Recognition of a DUF5919 domain-containing protein by a minibinder

An exposed strand needs hydrogen-bond partners, while the nonpolar side chains beside it need cover from water. The site considered here, on a DUF5919 domain-containing protein from Actinomycetes, poses both problems to a 72-residue minibinder.

Target sequence, possibly one domain of the protein: MDASSAYATRSEFLSHYPPHSLFDQAHTVRAVGLSLNLVCQQYPEQCLRHLVETGSEVHCLFLDPAGEAIKRREEEEGYTPGHLSGLTDLNIQTLKRARSRMSADARERMLIGTYDETVRFNIFIVDGSLCVMQPYLPAARGVDSPTFVLQRGSNGDGLFATFEQVMMSLWERGTPT

Starting binder sequence: MADRFTFFFSPKKLREWIDEFEEYFEARGGSSEEFQRLLRRYRARKERGDPLPPDEAAELLSELLIELVRAP

Predicted complex (target, then binder):
């Protein structure tokens, strides 16, 4: 039986949930947000490739690096224009390169897409049962924002279901790449 | 069972989050009556110097997250 938890920062979250503990045994990983660094930078690329090659599904929806919403977020966070878009594009291209080197069956299990709407949350859902969620706050960078770990409730409603729906709705509006 | 909500932050940090989220909600047209009721209860405890019970903190935090989803 797993409990829901709240951490003051992403760093505190990571000290309790190292990326290997989140992803090594995962059968599905679905992620939406900005640059998705938890998957792209904090988890070794060869480990991610191994997951997908052996049957796991990995779906990543990024904020469009060429879009308008990422420019607004750069201003809100006080970054130089191009900073977040450059990082996000790098992560997308890295995943696309890794996907291109996979077997044909594995490539179908790694979905990459973009959306161009105000970024409100980072959401990572593992195996349809564990949700890591981080809201974007006006004054805080993503690494300094609170991090919530939500467990699927027994009755199918509650916070997990709420953020799962947010993520699914974004996927419906997203554009494959 | 459903209330196994563990906090890895201080009461001071919770107050900082509440203040920042209130500012966010005000910029976007306010928040629900349900959330405001919970906020008033939280503030009353703080004014009296009473500790916030874990179950009430969990309830407040849960409603705050729902308000974030509702915000335009």

Nothing here is measured; all structures and effects on binding are computed predictions.

In the starting complex, binder Arg4, Thr6 and Phe8 pair their backbones with target Ser4 and Ala6. The binder's first helix lies against target loop residues, including Leu137 and Pro138. Its third helix meets a nonpolar surface that includes target Phe121, Met133, Phe148 and Phe163, and its backbone near the chain end hydrogen-bonds to target Arg120. Each step modifies the incumbent, the best binder so far.

1. If p.Thr6Val is made in this binder, predicted binding stays about level. Position 6 lies in the binder's strand, and either residue forms backbone hydrogen bonds with target Ser4 and Ala6. Valine exchanges a hydroxyl for a methyl but keeps the branched shape that suits a strand, so the hydroxyl appears dispensable. The starting design remains the incumbent.

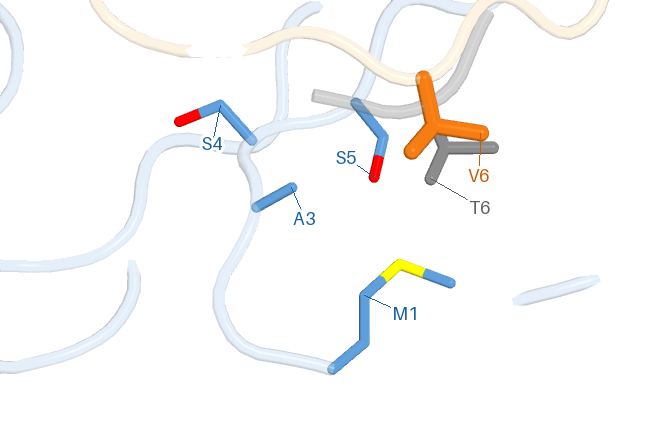
Binder p.Thr6Val near target Ala3, Ser4 and Ser5, with the old side chain gray, the new one orange and target residues blue. The close-ups each come from a single predicted structure, whose polar contacts are dashed; the description keeps to bonds found in a majority of the models.

2. The affinity prediction for p.Phe9Tyr with p.Ala71Gly is a steep decline from the incumbent. In a binder loop, Phe9 rests against target Ala6, Tyr7 and Ala8, whereas Tyr9 only grazes Ala6. Binder Gly71 loses the backbone hydrogen bond to target Arg120, and binder Phe8 leaves target His16. An awkwardly placed hydroxyl or a more flexible tail could each be responsible. Neither substitution is kept.

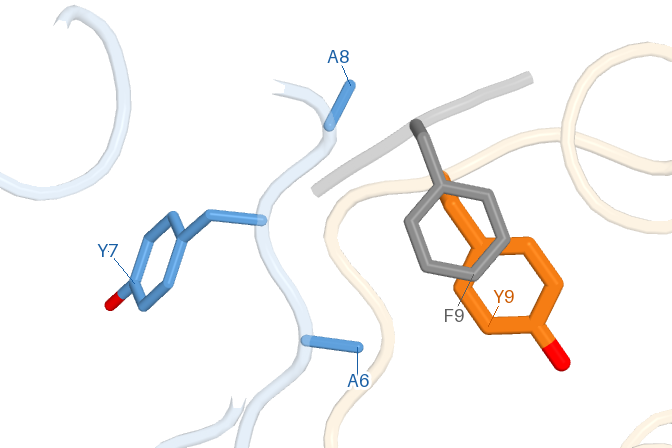
Binder p.Phe9Tyr beside target Ala6, Tyr7 and Ala8.

3. The predicted consequence of p.Leu65Tyr is greatly weakened binding. Leu65, in the binder's third helix, sits among target Met133, Phe148, Leu159 and Phe163. The variant cannot be placed reliably on the target, so its contacts are unknown. A longer, rigid side chain with a polar tip plausibly fits this nonpolar cluster poorly, and leucine stays.

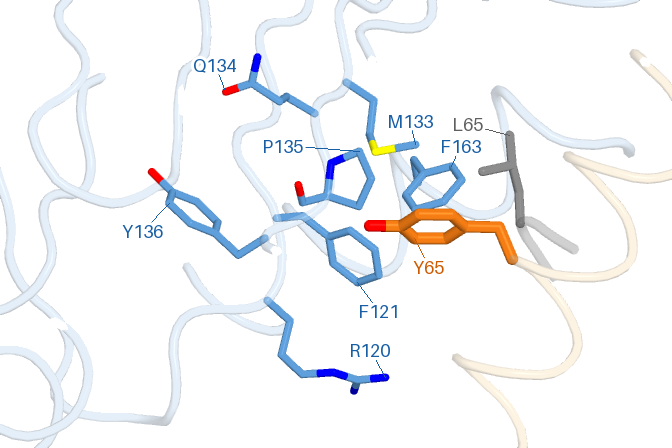
Binder p.Leu65Tyr, laid onto the earlier design's pose, near target Phe121, Met133, Pro135 and Phe163.

4. With p.Leu65Thr in place, the target is predicted to be engaged less well than by the incumbent. Threonine still touches target Met133, Phe148 and Phe163 but no longer reaches Leu159. It probably underfills the space while bringing a hydroxyl into oily surroundings. The substitution is dropped.

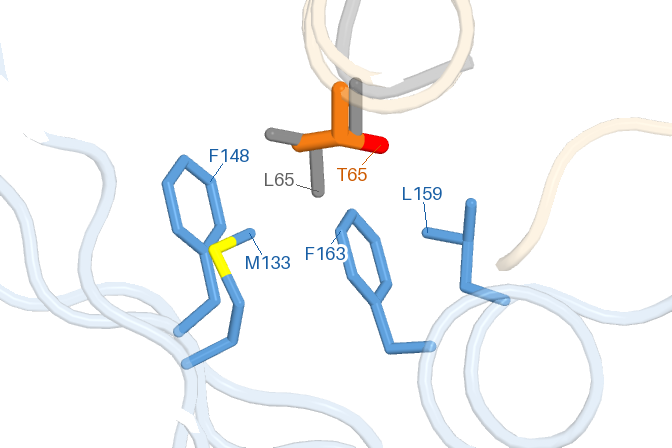
Binder p.Leu65Thr among target Met133, Phe148, Leu159 and Phe163.

5. Against the incumbent, the variant carrying p.Phe5Asn and p.Leu65Ala loses heavily on predicted affinity. Phe5, in the binder's strand, ordinarily lies along target Ser4, Ser5 and Ala6, while binder Leu65 occupies the nonpolar cluster. Both substitutions remove hydrophobic surface, a likely cost, but no dependable bound arrangement emerges and their effects cannot be separated. Both are discarded.

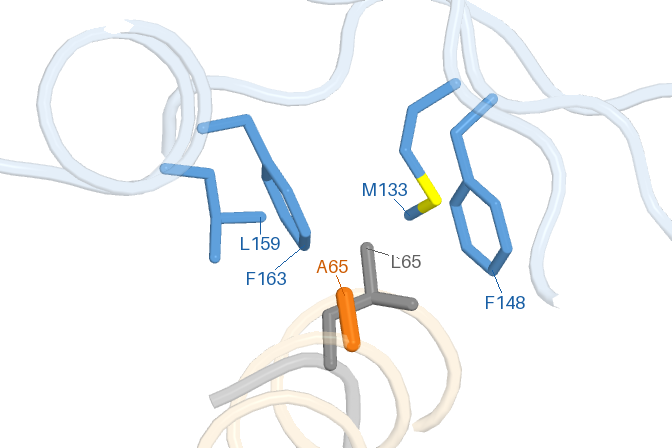
Binder p.Leu65Ala with target Met133, Phe148, Leu159 and Phe163.

6. If p.Phe8Leu and p.Glu20Gly are made together, predicted binding goes down. Binder Leu8 keeps target Tyr7 but loses Ser5, His16 and the backbone hydrogen bond to Ala6. In the binder's first helix, Gly20 gives up target Leu137, and glycine also tends to loosen helices. Hydrogen bonds to target Arg120 shift from binder Leu68 and Val69 to Tyr24 and Pro72, and binder Arg28 brings a like charge close to it. Either substitution may underlie the loss, and neither is retained.

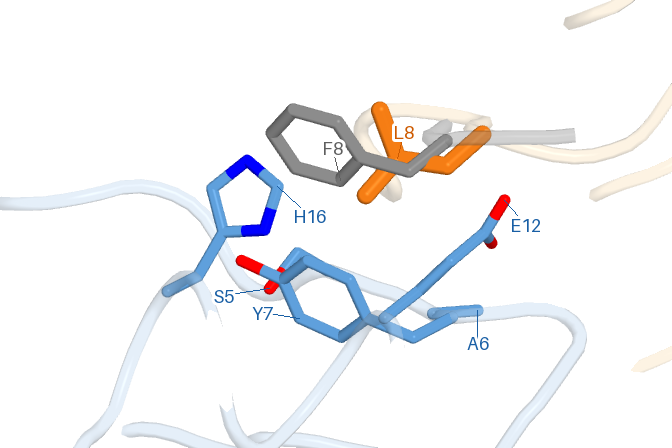
Binder p.Phe8Leu near target Ser5, Ala6, Tyr7 and His16.

7. The affinity prediction for p.Phe21Leu is a decline from the incumbent. From the binder's first helix, Phe21 spans target Pro135 and Leu137, but leucine reaches only the latter. Binder Trp17 also parts from target Ala8, and binder Val69 loses its hydrogen bond to target Arg120. The broader ring seems to seat the helix better, and it stays.

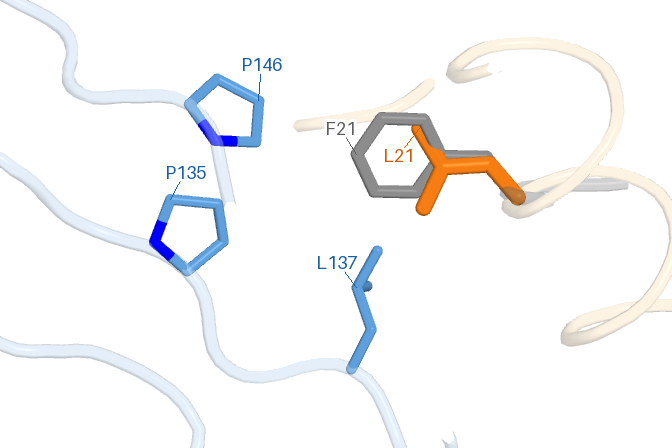
Binder p.Phe21Leu beside target Pro135, Leu137 and Pro146.

8. The computed consequence of p.Val69Phe is much weaker binding. Near the end of the binder's third helix, Val69 touches target Phe121, Thr162, Phe163 and Val166. Phenylalanine preserves the backbone hydrogen bond to target Arg120 but, despite its size, loses Phe163, and distant binder Lys13 leaves target Ala8. The ring may be too bulky to settle where valine does. Valine is retained.

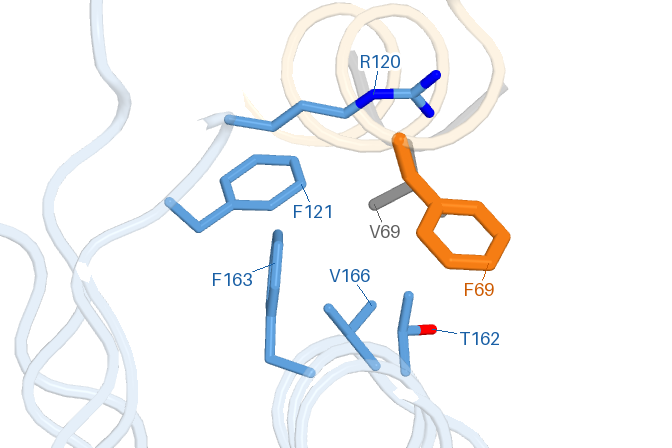
Binder p.Val69Phe among target Arg120, Phe121, Thr162, Phe163 and Val166.

9. With p.Met1Asn and p.Phe9Leu in place, modelled engagement of the target is far poorer than with the incumbent. Binder position 1 makes no lasting contact in either form. Binder Leu9 retains target Ala8 but loses Ala6 and Tyr7. Together with step 2, this suggests a preference for an unsubstituted phenyl ring, although neither step isolates position 9. The incumbent stands.

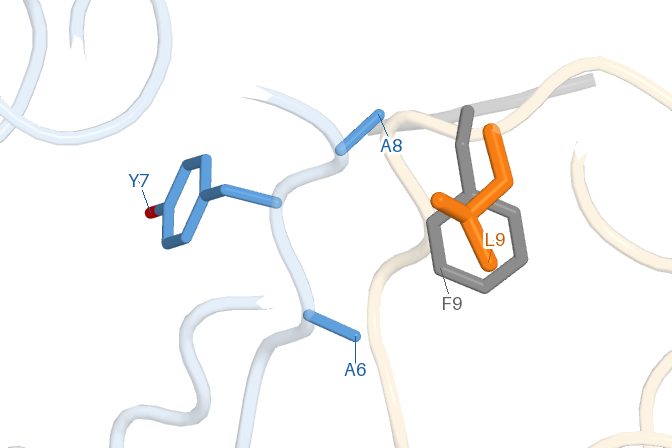
Binder p.Phe9Leu beside target Ala6, Tyr7 and Ala8.

10. Against the incumbent, the variant carrying p.Thr6Val and p.Glu20Tyr wins on predicted affinity. Binder Val6 keeps the strand pairing. Where binder Glu20 touches only target Leu137, Tyr20 also reaches Ala140 and Val143 and hydrogen-bonds to the backbone of Pro138. Because p.Thr6Val alone is neutral in step 1, the gain probably comes from tyrosine, which offers this loop both a nonpolar face and a hydrogen-bond donor. Both substitutions enter the new incumbent.

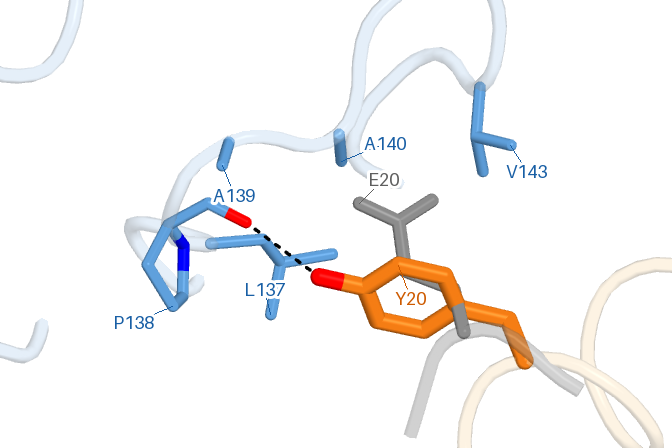
Binder p.Glu20Tyr near target Leu137, Pro138, Ala140 and Val143.

11. If p.Tyr24Glu is made in this binder, predicted binding falls sharply. Either residue touches target Pro138 from the first helix, but a carboxylate is probably a poor replacement for an aromatic face against proline. Binder Tyr20 and Val69 lose their hydrogen bonds to the target, and binder Leu68 leaves target Pro135. Binder Arg28 approaches the likewise positive target Arg120. A new contact between binder Phe7 and target Ala6 evidently does not compensate, and Tyr24 stays.

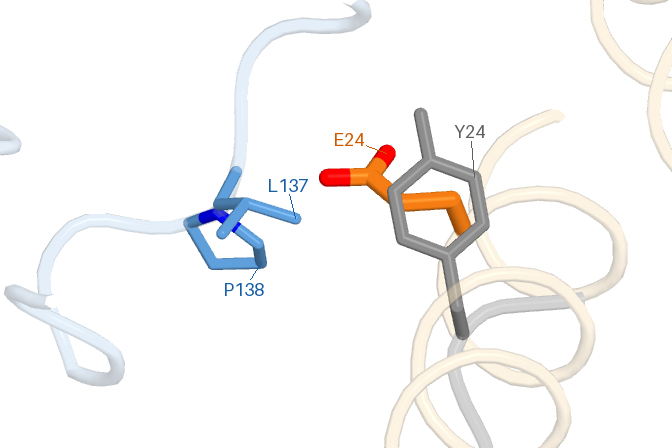
Binder p.Tyr24Glu beside target Leu137 and Pro138.

12. The affinity prediction for p.Phe7Leu with p.Tyr20Ala shows no clear departure from the incumbent. Position 7, in the binder's strand, only brushes target Ala6 in either form. Binder Ala20 gives up tyrosine's packing and hydrogen bond, merely skimming target Leu137 and Arg141. New contacts of binder Phe9 with target Pro146 and binder Phe21 with target Pro135 may offset this, but the tie is not fully explained. The incumbent keeps Phe7 and Tyr20.

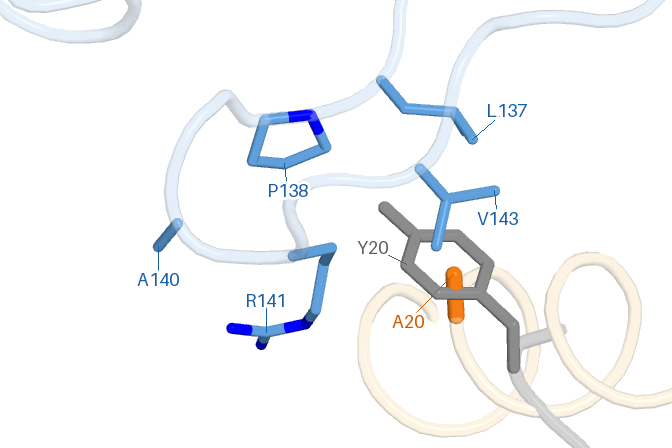
Binder p.Tyr20Ala near target Leu137, Pro138, Ala140, Arg141 and Val143.

13. The predicted consequence of p.Leu61Phe is strengthened binding. Both residues meet target Phe148 from the binder's third helix. Elsewhere, binder Phe7 settles against target Ala6, while binder Tyr20 loses target Val143. These shifts alone explain little, but two aromatic rings may pack more extensively than a leucine and a ring. The variant becomes the incumbent, carrying Val6, Tyr20 and Phe61.

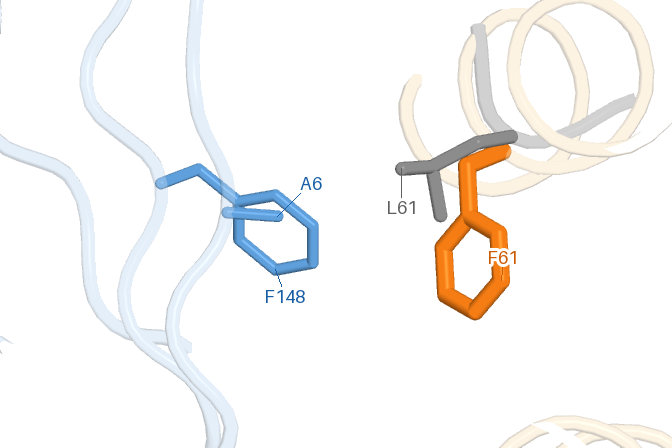
Binder p.Leu61Phe with target Ala6 and Phe148.

14. With p.Leu68Met in place, the target is expected to be engaged far less well than by the incumbent. In the binder's third helix, methionine still lies against target Phe121 and Pro135, but the backbone hydrogen bond to target Arg120 disappears. Binder Phe21 leaves target Leu137, while binder Asp3 gains target Gly158. Branched leucine may position the end of the helix better than a flexible, unbranched chain does. Leucine is kept.

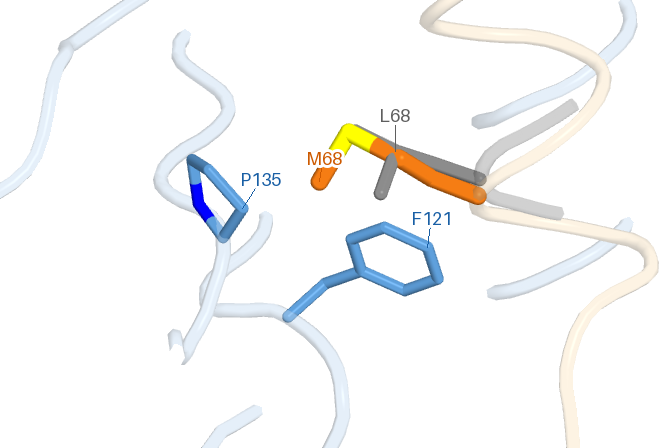
Binder p.Leu68Met beside target Phe121 and Pro135.

15. Against the incumbent, the variant combining p.Tyr24Glu and p.Leu68Met loses by a wide margin on computed affinity. Binder Glu24 stays on target Pro138. Binder Met68 keeps target Phe121, trades Pro135 for Leu137 and again lacks the hydrogen bond to Arg120. Each substitution is unfavorable alone in an earlier step, and there is no sign that one rescues the other. The pair is set aside.

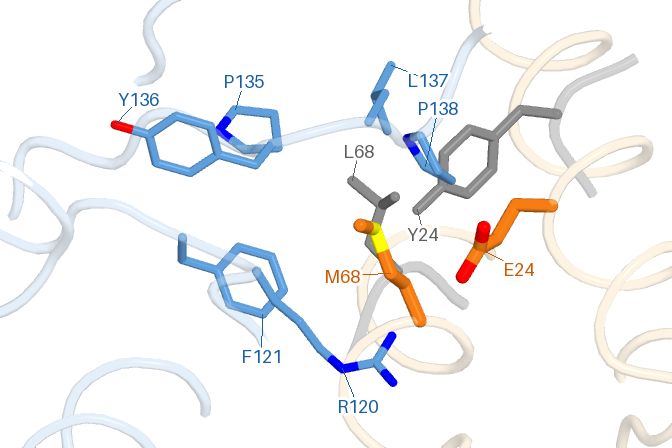
Binder p.Tyr24Glu and p.Leu68Met near target Arg120, Phe121, Pro135, Leu137 and Pro138.

16. If p.Tyr24Glu is made alone in the present incumbent, predicted binding drops steeply. The placement of the variant is too uncertain to show what becomes of the contact with target Pro138. The agreement with step 11 suggests that tyrosine suits this spot much better than glutamate, whether binder position 61 holds leucine or phenylalanine. The incumbent is unchanged.

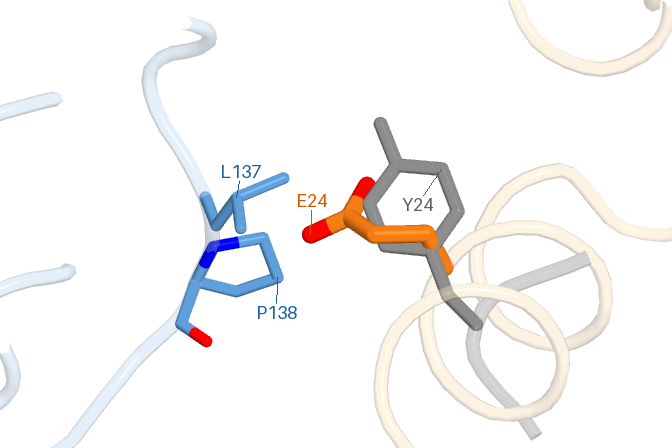
Binder p.Tyr24Glu, laid onto the earlier design's pose, beside target Leu137 and Pro138.

17. The affinity prediction for p.Tyr20Ala is a large decline from the incumbent. Alanine loses both the packing against target Leu137 and the hydrogen bond to Pro138, and a backbone hydrogen bond to target Arg120 passes from binder Leu68 to Pro72. The same substitution is tolerated in step 12, where the binder has Leu7 and Leu61 and gains packing elsewhere. The value of Tyr20 therefore appears to depend on the surrounding sequence, and here it is retained.

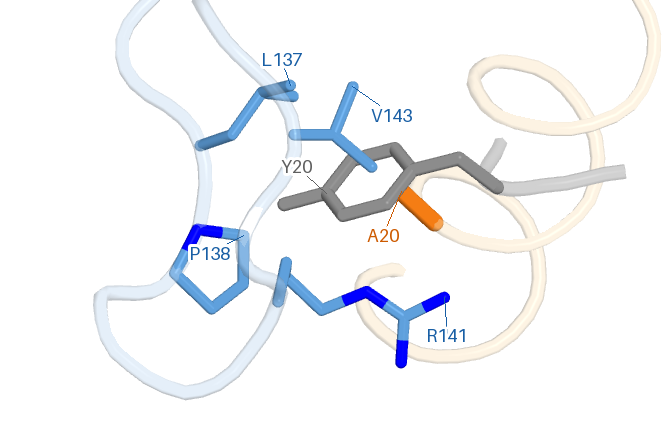
Binder p.Tyr20Ala near target Leu137, Pro138, Arg141 and Val143.

18. The modelled consequence of p.Ala58Tyr with p.Leu68Met is greatly weakened binding. In the binder's third helix, Ala58 has no persistent partner, and Tyr58 only just reaches target Leu159. Binder Met68 keeps target Phe121 and Pro135 but once more lacks the hydrogen bond to Arg120. Step 14 suggests that methionine is enough to explain the loss, leaving the effect of Tyr58 unresolved. Neither is adopted.

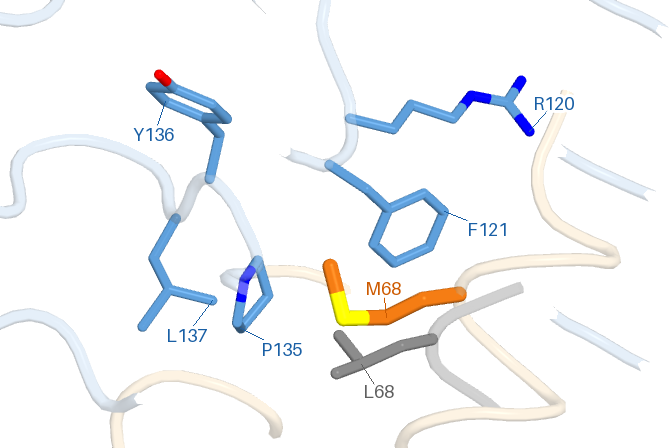
Binder p.Leu68Met among target Arg120, Phe121, Pro135 and Leu137.

The best design overall is the incumbent from step 13, carrying p.Thr6Val, p.Glu20Tyr and p.Leu61Phe. It is predicted to bind far better than the starting design, and its interface is modelled with confidence.

Final binder sequence: MADRFVFFFSPKKLREWIDYFEEYFEARGGSSEEFQRLLRRYRARKERGDPLPPDEAAELFSELLIELVRAP

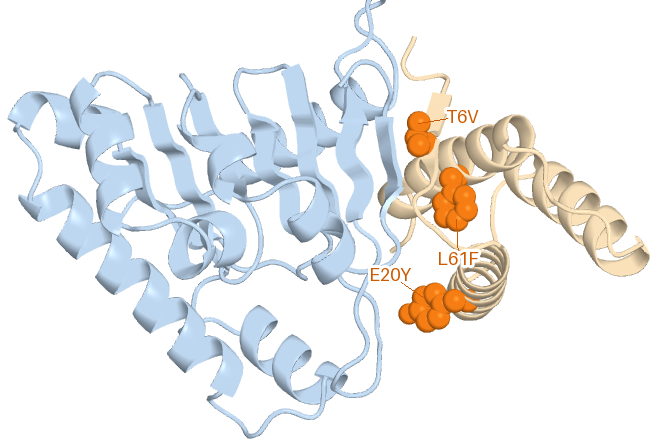
The whole final complex, with the target pale blue, the binder pale orange and the side chains that differ from the start as orange spheres.

Along the target's strand, the predictions favor a binder whose positions 4, 6 and 8 pair their backbones with target Ser4 and Ala6. Threonine and valine serve about equally at position 6. Binder Phe5, Phe8 and Phe9 add packing and seem worth keeping, although each is replaced only alongside another substitution.

Against the target's loops, the predictions favor aromatic side chains on the first helix. Binder Phe21 covers target Leu137 and Pro146 in the final complex, and binder Tyr24 covers target Pro138. Binder Tyr20 supplies packing and a hydrogen bond, with a benefit that depends on context. Binder Trp17 also makes broad contact but is never varied. Leucine at 21 and glutamate at 24 are disfavored.

On the third helix, the predictions favor nonpolar side chains of particular shapes: phenylalanine at 61 against target Phe148, leucine at 65 and 68, and compact valine at 69, with the backbone at 68, 69 and 71 placed to hydrogen-bond to target Arg120. They argue against tyrosine or threonine at 65, methionine at 68 and phenylalanine at 69. On this surface, fit appears to matter as much as hydrophobicity.